Scientist: The target is a bacterial SprT-like domain-containing protein: MRTNQWLEEKFEIMLADNFADMDIKNPIFIKFGRKSKRRLGSIALREVRGEQDKMSIIVLNGYFRSEEVPEEVILVTIAHELVHYLHGFNSYHEQAHDFPHKGSVVNKELRRRGFSNQLQFQRQWLKINWKNIIVNNY
The starting binder is a nanobody: QVQLQESGGGLVQAGGSLRLSCAASGSTTEDSPLGWYRQAPGKQREFVAISRNKFNQRAGSVKGRFTISRDNAKNTVYLQMNSLEPEDTAVYYCNVFGFEDDYWGQGTQVTVSA

Here is the predicted structure of the unmutated complex.
């Protein structure tokens, strides 16, 4: 089963290789979160004890700890959350009813950064396999 | 509980170098993020650099000039500051992020003269 250390290593490589031009305006942390049937990842600004300085936390779906999920699915999800960071869309609110108008902006940036094939792979893989991941790892 | 002890601040000429140290004691691990923030007079506190294990992040304002490093055996984080500019004058704070609480040092003054 994948660890938070594994996830952090992949995240740092992606920052260096695919987001080197991005300014780091506040610390960005990444971890696996709870298992979710719908949400692949999220990013939030987190205030601690009323501090004005906030950290961004990228939380990936707990199902991604299973090595049955291809690494590429996870990497594209990380890149998606980093594009939110880049675009300043750090929301405290749920994205339960957010429609694809904003997602189009994110996918355009990901394609510009060279993730077109990976996005297509992620979409196809999840469509075919996601239910089996949920059933086999609940 | 975590206690943080900063050292290494002082007065330096523009173009000079300083090395700050922050020793962490108490309930920290290699996974505990140790970092540096700074606050100049009349400004908000701003992020400078952070280290967790061997992975480092730096603010764009200090890229190429500051380097963060960590000695996990000593639970100490270092900030090597090169090519210092008067705009780097600030109180530099060490911090560590925990699950429930963040911990901060008392700060060390860095003054860069023209």
């Amino acid at each position: 089963m994948r660890t938070n250390q594994w996830l952090e290593e992949k995240f740092e490589i992606m920052l260096a290789d695919n987001f080197a031009d991005m300014d780091i305006k506040n610390p960005i942390f990444i971890k696996f979160g709870r298992k979710s049937k719908r949400r692949l990842g999220s990013i939030a600004l987190r205030e601690v004890r009323g501090e004005q300085d906030k950290m961004s936390i990228i939380v990936l779906n707990g199902y991604f700890r299973s090595e049955e999920v291809p690494e590429e699915v996870i990497l594209v999800t990380i890149a998606h959350e980093l594009v939110h960071y880049l675009h300043g869309f750090n929301s405290y609110h749920e994205q339960a009813h957010d429609f694809p108008h904003k997602g189009s902006v994110v996918n355009k940036e990901l394609r510009r950064r060279g993730f077109s094939n990976q996005l297509q792979f992620q979409r196809q893989w999840l469509k075919i396999n996601w239910k089996n991941i949920i059933v086999n790892n609940y | 509980q975590v206690q943080l002890q900063e050292s290494g601040g002082g007065l330096v000429q523009a173009g000079g170098s300083l090395r700050l140290s922050c020793a962490a004691s108490g309930s920290t691990t290699e996974d505990s993020p140790l970092g540096w923030y700074r606050q100049a007079p009349g400004k908000q506190r701003e992020f400078v650099a952070i280290s967790r294990n061997k992975f480092n992040q730096r603010a764009g304002s200090v890229k190429g000039r500051f380097t963060i490093s960590r000695d996990n055996a000593k639970n100490t984080v270092y900030l090597q500051m090169n090519s210092l500019e008067p705009e780097d004058t600030a109180v530099y704070y060490c911090n560590v992020f925990g699950f429930e609480d963040d911990y901060w040092g008392q700060g060390t003054q860095v003054t860069v003269s023209a």
With each chain numbered sequentially, where do they meet?

Colleague: The target offers a helix bearing Glu8, Phe11 and Glu12, a strand from Ile28 to Ile30, and loops that include Ile24, Pro27, Asp53 and Met55. All structures and outcomes here are computed, with no experiment to confirm them. A candidate becomes the baseline only if it is predicted to bind better; otherwise its swaps are dropped.

Scientist: Is predicted binding lower or higher after Arg52→Tyr in the binder's CDR2?

Colleague: Much lower. Arg52 forms a salt bridge with target Glu8, and with tyrosine the binder has no reliable placement. The starting loop may depend on that charge pair.

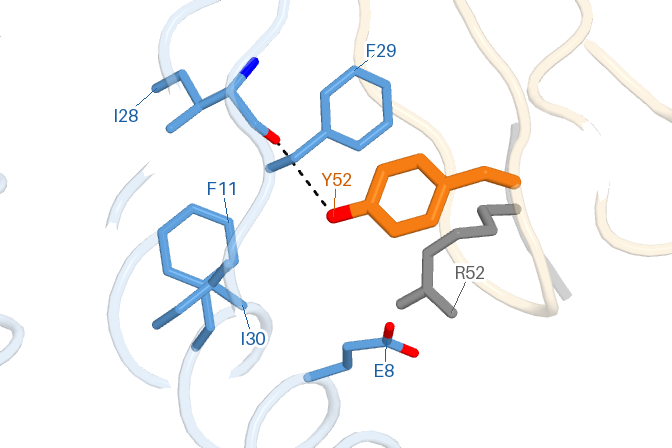
Arg52→Tyr, with the old side chain gray, the new one orange, and target Glu8, Phe11 and Ile28 to Ile30 blue. These views use one predicted model apiece and draw its polar contacts as dashes; the text follows the consensus of the predictions, so the two can differ.

Scientist: Does Pro33→Asn in CDR1 leave binding unchanged?

Colleague: No, predicted binding goes down. Both residues rest against target Phe29, and binder Trp104 even gains contact with target Asp53. Proline's nonpolar ring probably suits an aromatic neighbour better than an amide does.

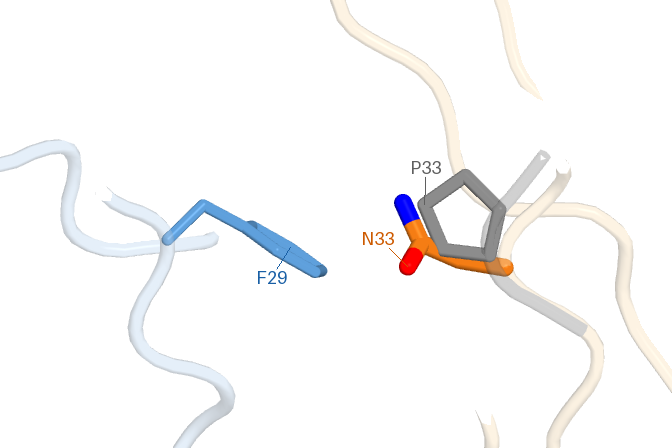
Pro33→Asn beside target Phe29.

Scientist: Say what Lys54→Arg, Phe55→Val and Gln57→Leu in CDR2, with Asp102→Gln in CDR3, do to the interaction.

Colleague: They tighten the modelled interaction, making this the baseline. Lys54 has no stable partner, whereas Arg54 touches target Gln5 and forms a salt bridge with Glu9. Val55 trades phenylalanine's contacts with target Glu9 and Glu12 for Glu8, Phe11 and Phe29. Leu57 gives up a hydrogen bond to the target's Ile28 backbone but extends its packing from Ile24 to Pro27, Ile28 and Phe29, a suitably greasy patch.

Gln102 keeps target Val48, adds Gln52 and Asp53, and hydrogen-bonds to the latter's backbone. Meanwhile, target Glu8 loses its salt bridge with binder Arg52 and gains a hydrogen bond from binder Asn53. No single swap can take the credit.

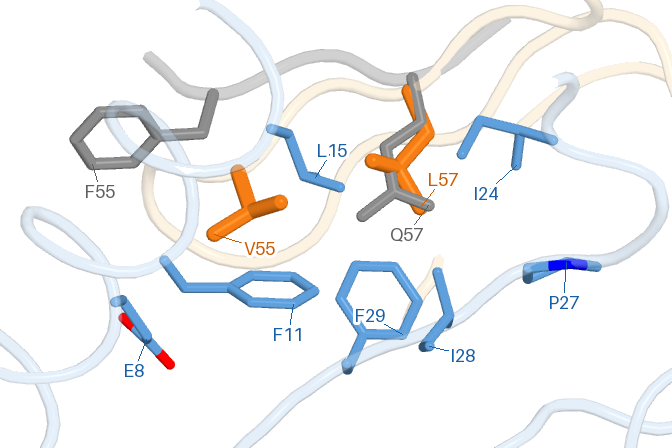
Gln57→Leu and Phe55→Val among target Glu8, Phe11, Ile24, Pro27, Ile28 and Phe29.

Scientist: On this baseline, is binding lower or higher after Pro33→Asn?

Colleague: Far lower, by prediction. Proline now lies against target Phe29 and Met55, while asparagine only grazes them. Binder Gln102 also lets go of target Asp53. Binder Arg52 regains target Glu8 and binder Phe99 reaches target Arg46, but these apparently cannot compensate.

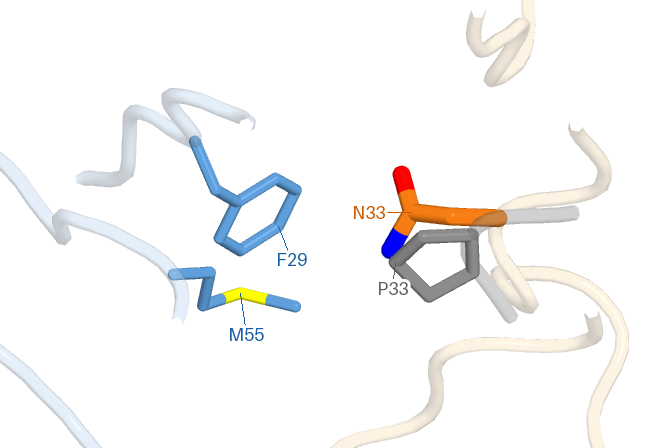
Pro33→Asn beside target Phe29 and Met55.

Scientist: Does Arg52→Tyr leave this baseline's binding unchanged?

Colleague: No, predicted binding goes up, and Tyr52 joins the baseline. Arginine here merely leans on target Phe29. Tyrosine contacts target Glu8, Ile28 and Phe29 and hydrogen-bonds to the backbone of Ile28 and Ile30. Nearby packing adjusts: binder Leu57 gains target Phe11, while binder Ile50 and Val55 lose target Phe29.

The same swap hurts the starting design, so context matters. With the Glu8 salt bridge already gone, replacing arginine plausibly costs less.

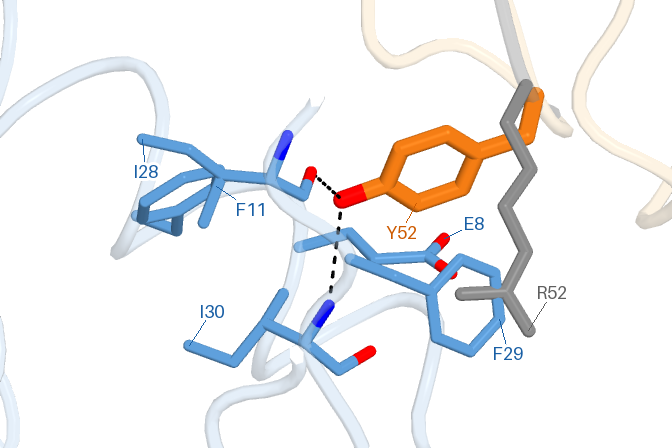
Arg52→Tyr with target Glu8, Phe11, Ile28, Phe29 and Ile30.

Scientist: Say what Tyr52→Asp, Asn53→Gln and Arg58→Ser in CDR2, plus Gly98→Glu in CDR3, do.

Colleague: They greatly loosen the predicted interaction, leaving no trustworthy pose. In the baseline, Arg58 and Gly98 only brush the target, but Tyr52 and Asn53 both engage its Glu8. Aspartate removes the ring and may repel that glutamate, though any of the swaps could contribute.

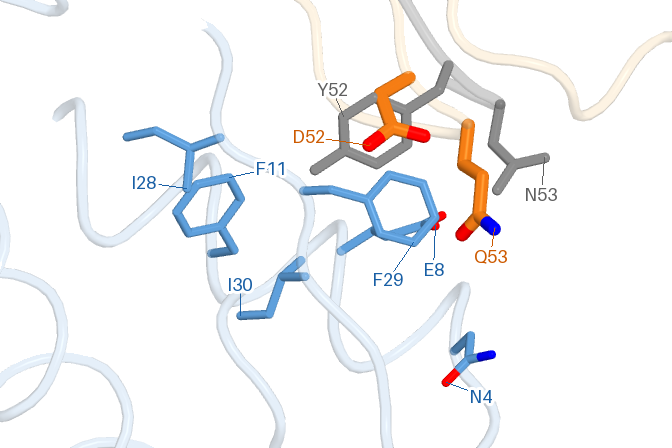
Tyr52→Asp and Asn53→Gln laid onto the baseline pose, near target Glu8 and Ile28 to Ile30.

Scientist: Is binding lower or higher after Arg58→Val alone?

Colleague: Much lower in the prediction. Either residue scarcely reaches target Ile24, so the contacts don't explain it.

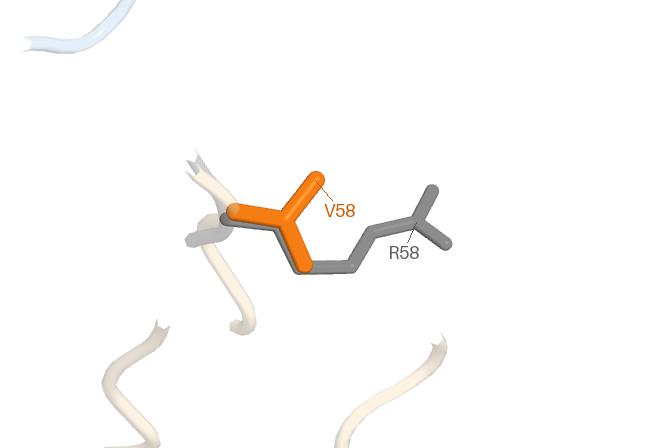
Arg58→Val, with no target residue close enough to draw.

Scientist: Do Asp31→His, Ile50→Asp, Leu57→Phe and Phe97→Ile, spanning all three CDRs, leave binding unchanged?

Colleague: No, computed binding drops sharply, and the pose becomes uncertain. Asp31 is peripheral, but Ile50 and Phe97 both sit on target Pro27, and Leu57 on target Phe11, Ile24 and Ile28. Adding a charge and reshaping the side chains may spoil this hydrophobic fit.

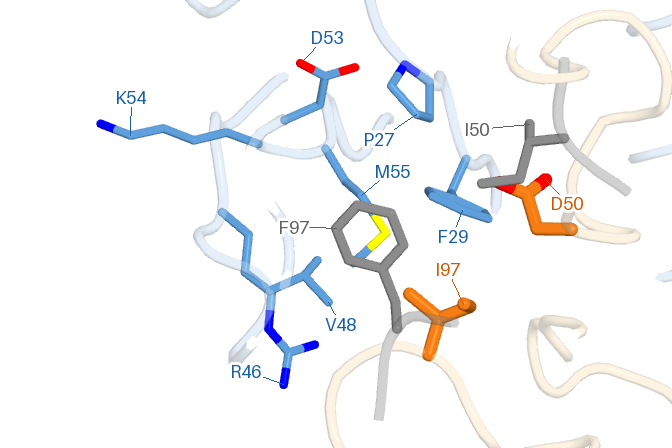
Phe97→Ile and Ile50→Asp near target Pro27, Phe29 and Met55.

Scientist: Say what Asn53→Pro does to the interaction.

Colleague: It loosens the modelled interaction greatly. Asparagine hydrogen-bonds to target Glu8; proline cannot donate that bond and just skims target Glu12. The binder shifts, its Tyr37 and Ile50 leaving target Pro27 and its Arg45 losing a salt bridge with target Asp53. Proline may also distort CDR2.

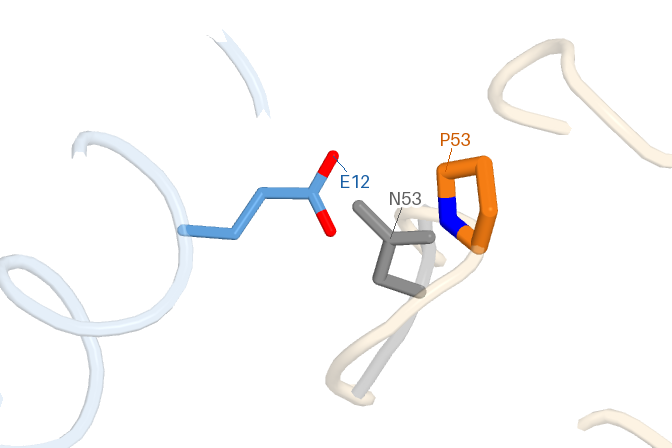
Asn53→Pro near target Glu12, with the old binder laid onto the new pose.

Scientist: Is binding lower or higher after Val55→Thr, Asn56→Thr, Arg58→Leu and Ala59→Leu, all in CDR2?

Colleague: It is predicted to be far lower, with no dependable pose. Val55 fits against target Glu8, Phe11 and Glu12, and Asn56's backbone bonds to that Glu12; the other two hardly make contact. A polar threonine may suit Phe11 poorly, but this candidate also removes Arg58, whose replacement by valine is costly alone.

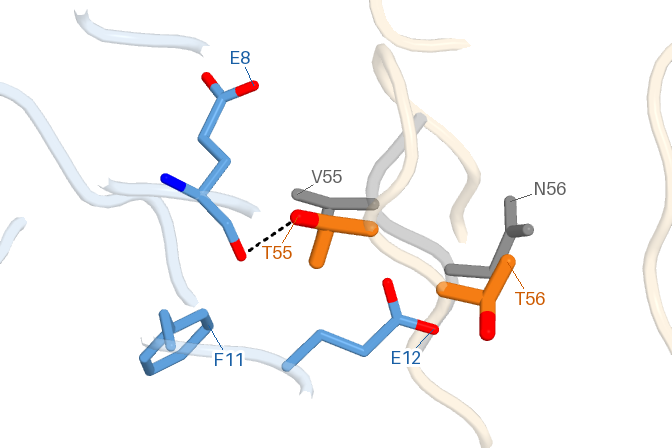
Val55→Thr and Asn56→Thr with target Glu8, Phe11 and Glu12.

Scientist: Do Glu30→Gln and Asp31→Val in CDR1, with Val55→Tyr and Phe97→Pro, leave binding unchanged?

Colleague: No, expected binding falls steeply, and no convincing complex emerges. The CDR1 pair has little contact to lose. Tyrosine may crowd the helix where valine fits, and proline removes the aromatic ring covering target Pro27 and Met55, but the effects can't be separated.

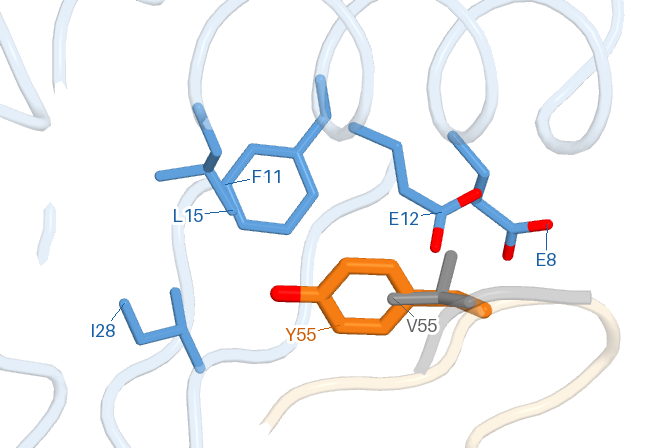
Val55→Tyr laid onto the baseline pose, near target Glu8, Phe11, Glu12 and Leu15.

Scientist: Say what Ile50→Leu and Leu57→Phe, with Glu100→Gln and Asp101→His in CDR3, do.

Colleague: They severely loosen the predicted interaction and leave the placement unresolved. Asp101 is marginal, but neutral glutamine cannot keep Glu100's salt bridge with target Arg49. New shapes at binder positions 50 and 57 might also fit poorly against target Pro27 and Phe11, respectively.

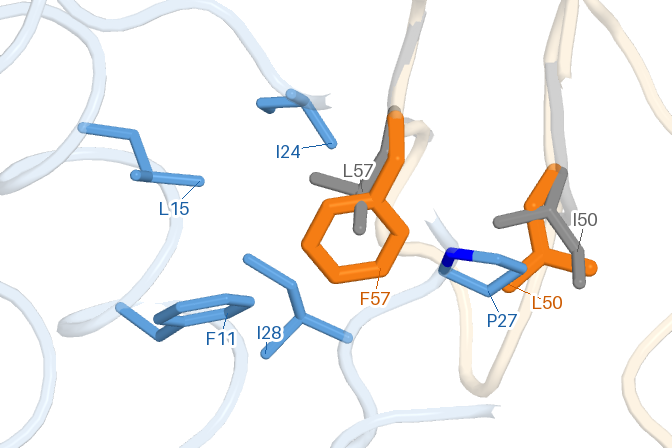
Leu57→Phe and Ile50→Leu laid onto the baseline pose, near target Phe11, Ile24, Pro27 and Ile28.

Scientist: Is binding lower or higher after Tyr52→Phe, Asn56→Asp, Asp101→Gly and Gln102→Arg?

Colleague: Much lower, as computed, and without a credible pose. Phenylalanine lacks the hydroxyl that probably links Tyr52 to the target strand, Asp56 may repel target Glu12, and Arg102 may not reproduce glutamine's bond to the target's Asp53 backbone. Glycine could also slacken CDR3. Which matters most is unclear.

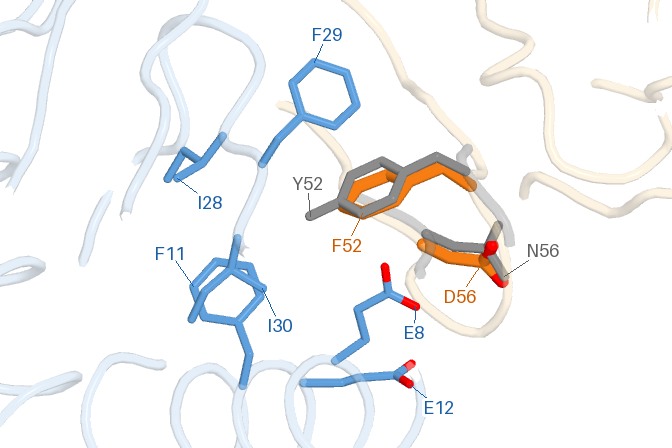
Tyr52→Phe and Asn56→Asp with target Glu8, Glu12 and Ile28 to Ile30.

Scientist: Does Thr28→Ser in CDR1 leave binding unchanged?

Colleague: No, predicted binding goes down. Neither residue holds a lasting contact with the target. Binder Leu57 loses target Phe11, but there is no evident link to the missing methyl group.

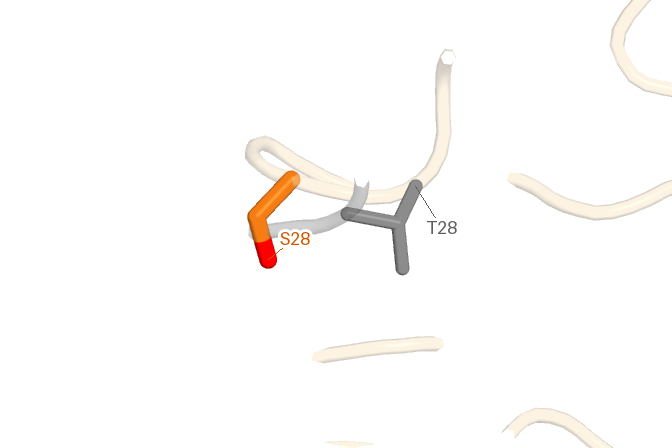
Thr28→Ser, with no target residue near enough to show.

Scientist: Say what Pro33→Asn does with Tyr52 in place.

Colleague: It loosens the modelled interaction. Proline's packing against target Phe29 and Met55 dwindles to a glancing touch on Phe29. Binder Leu57 and Gln102 also lose target Phe11 and Gln52, respectively. On each baseline, the rigid, nonpolar ring seems the better match.

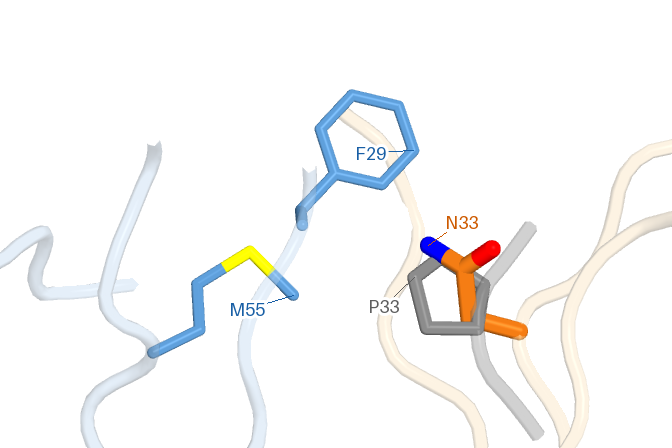
Pro33→Asn next to target Phe29 and Met55.

Scientist: Is binding lower or higher after Ser32→Leu in CDR1?

Colleague: Lower, by prediction. Neither residue engages the target steadily, so the added bulk may act indirectly. Binder Phe97 gains target Val48, but binder Tyr52 loses its bond to target Ile30, and binder Leu57 and Gln102 shed the same contacts as in the previous candidate.

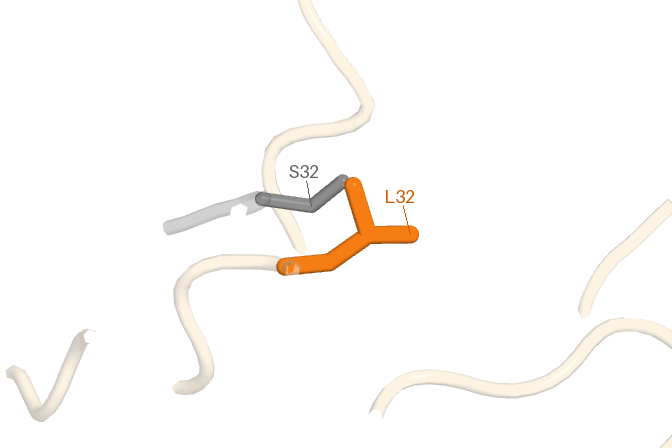
Ser32→Leu, with no target residue within drawing range.

Scientist: Which design is best overall?

Colleague: The one carrying Arg52→Tyr, Lys54→Arg, Phe55→Val, Gln57→Leu and Asp102→Gln. It has a confidently modelled interface and is predicted to bind far better than the start: QVQLQESGGGLVQAGGSLRLSCAASGSTTEDSPLGWYRQAPGKQREFVAISYNRVNLRAGSVKGRFTISRDNAKNTVYLQMNSLEPEDTAVYYCNVFGFEDQYWGQGTQVTVSA

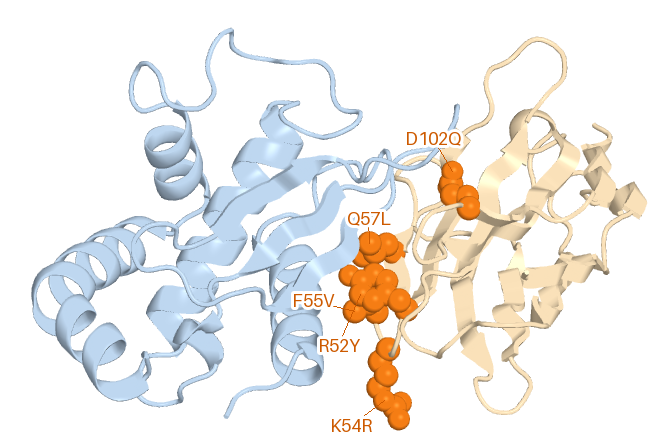
The whole final complex, with the target pale blue, the binder pale orange and the changed side chains as orange spheres.

Scientist: What does this target want from a binder?

Colleague: The predictions favor a hydrophobic centre, with binder Pro33, Phe47, Ile50, Val55, Leu57 and Phe97 covering the patch around target Phe11, Ile24, Pro27, Phe29 and Met55. In that setting, they favor tyrosine at binder position 52, bonding to the strand's backbone, and a hydrogen-bond donor at 53 for target Glu8. Around the edge, binder Glu100 pairs with target Arg49, and binder Arg45 and Gln102 hold target Asp53.

Single swaps argue against Asn33 and Pro53 in the binder, and also against Val58, Ser28 and Leu32, so little contact does not make a position free to change. Less certainly, the grouped swaps warn against charge in the hydrophobic centre, acids facing the helix's glutamates, and bulky rings at binder positions 55 and 57.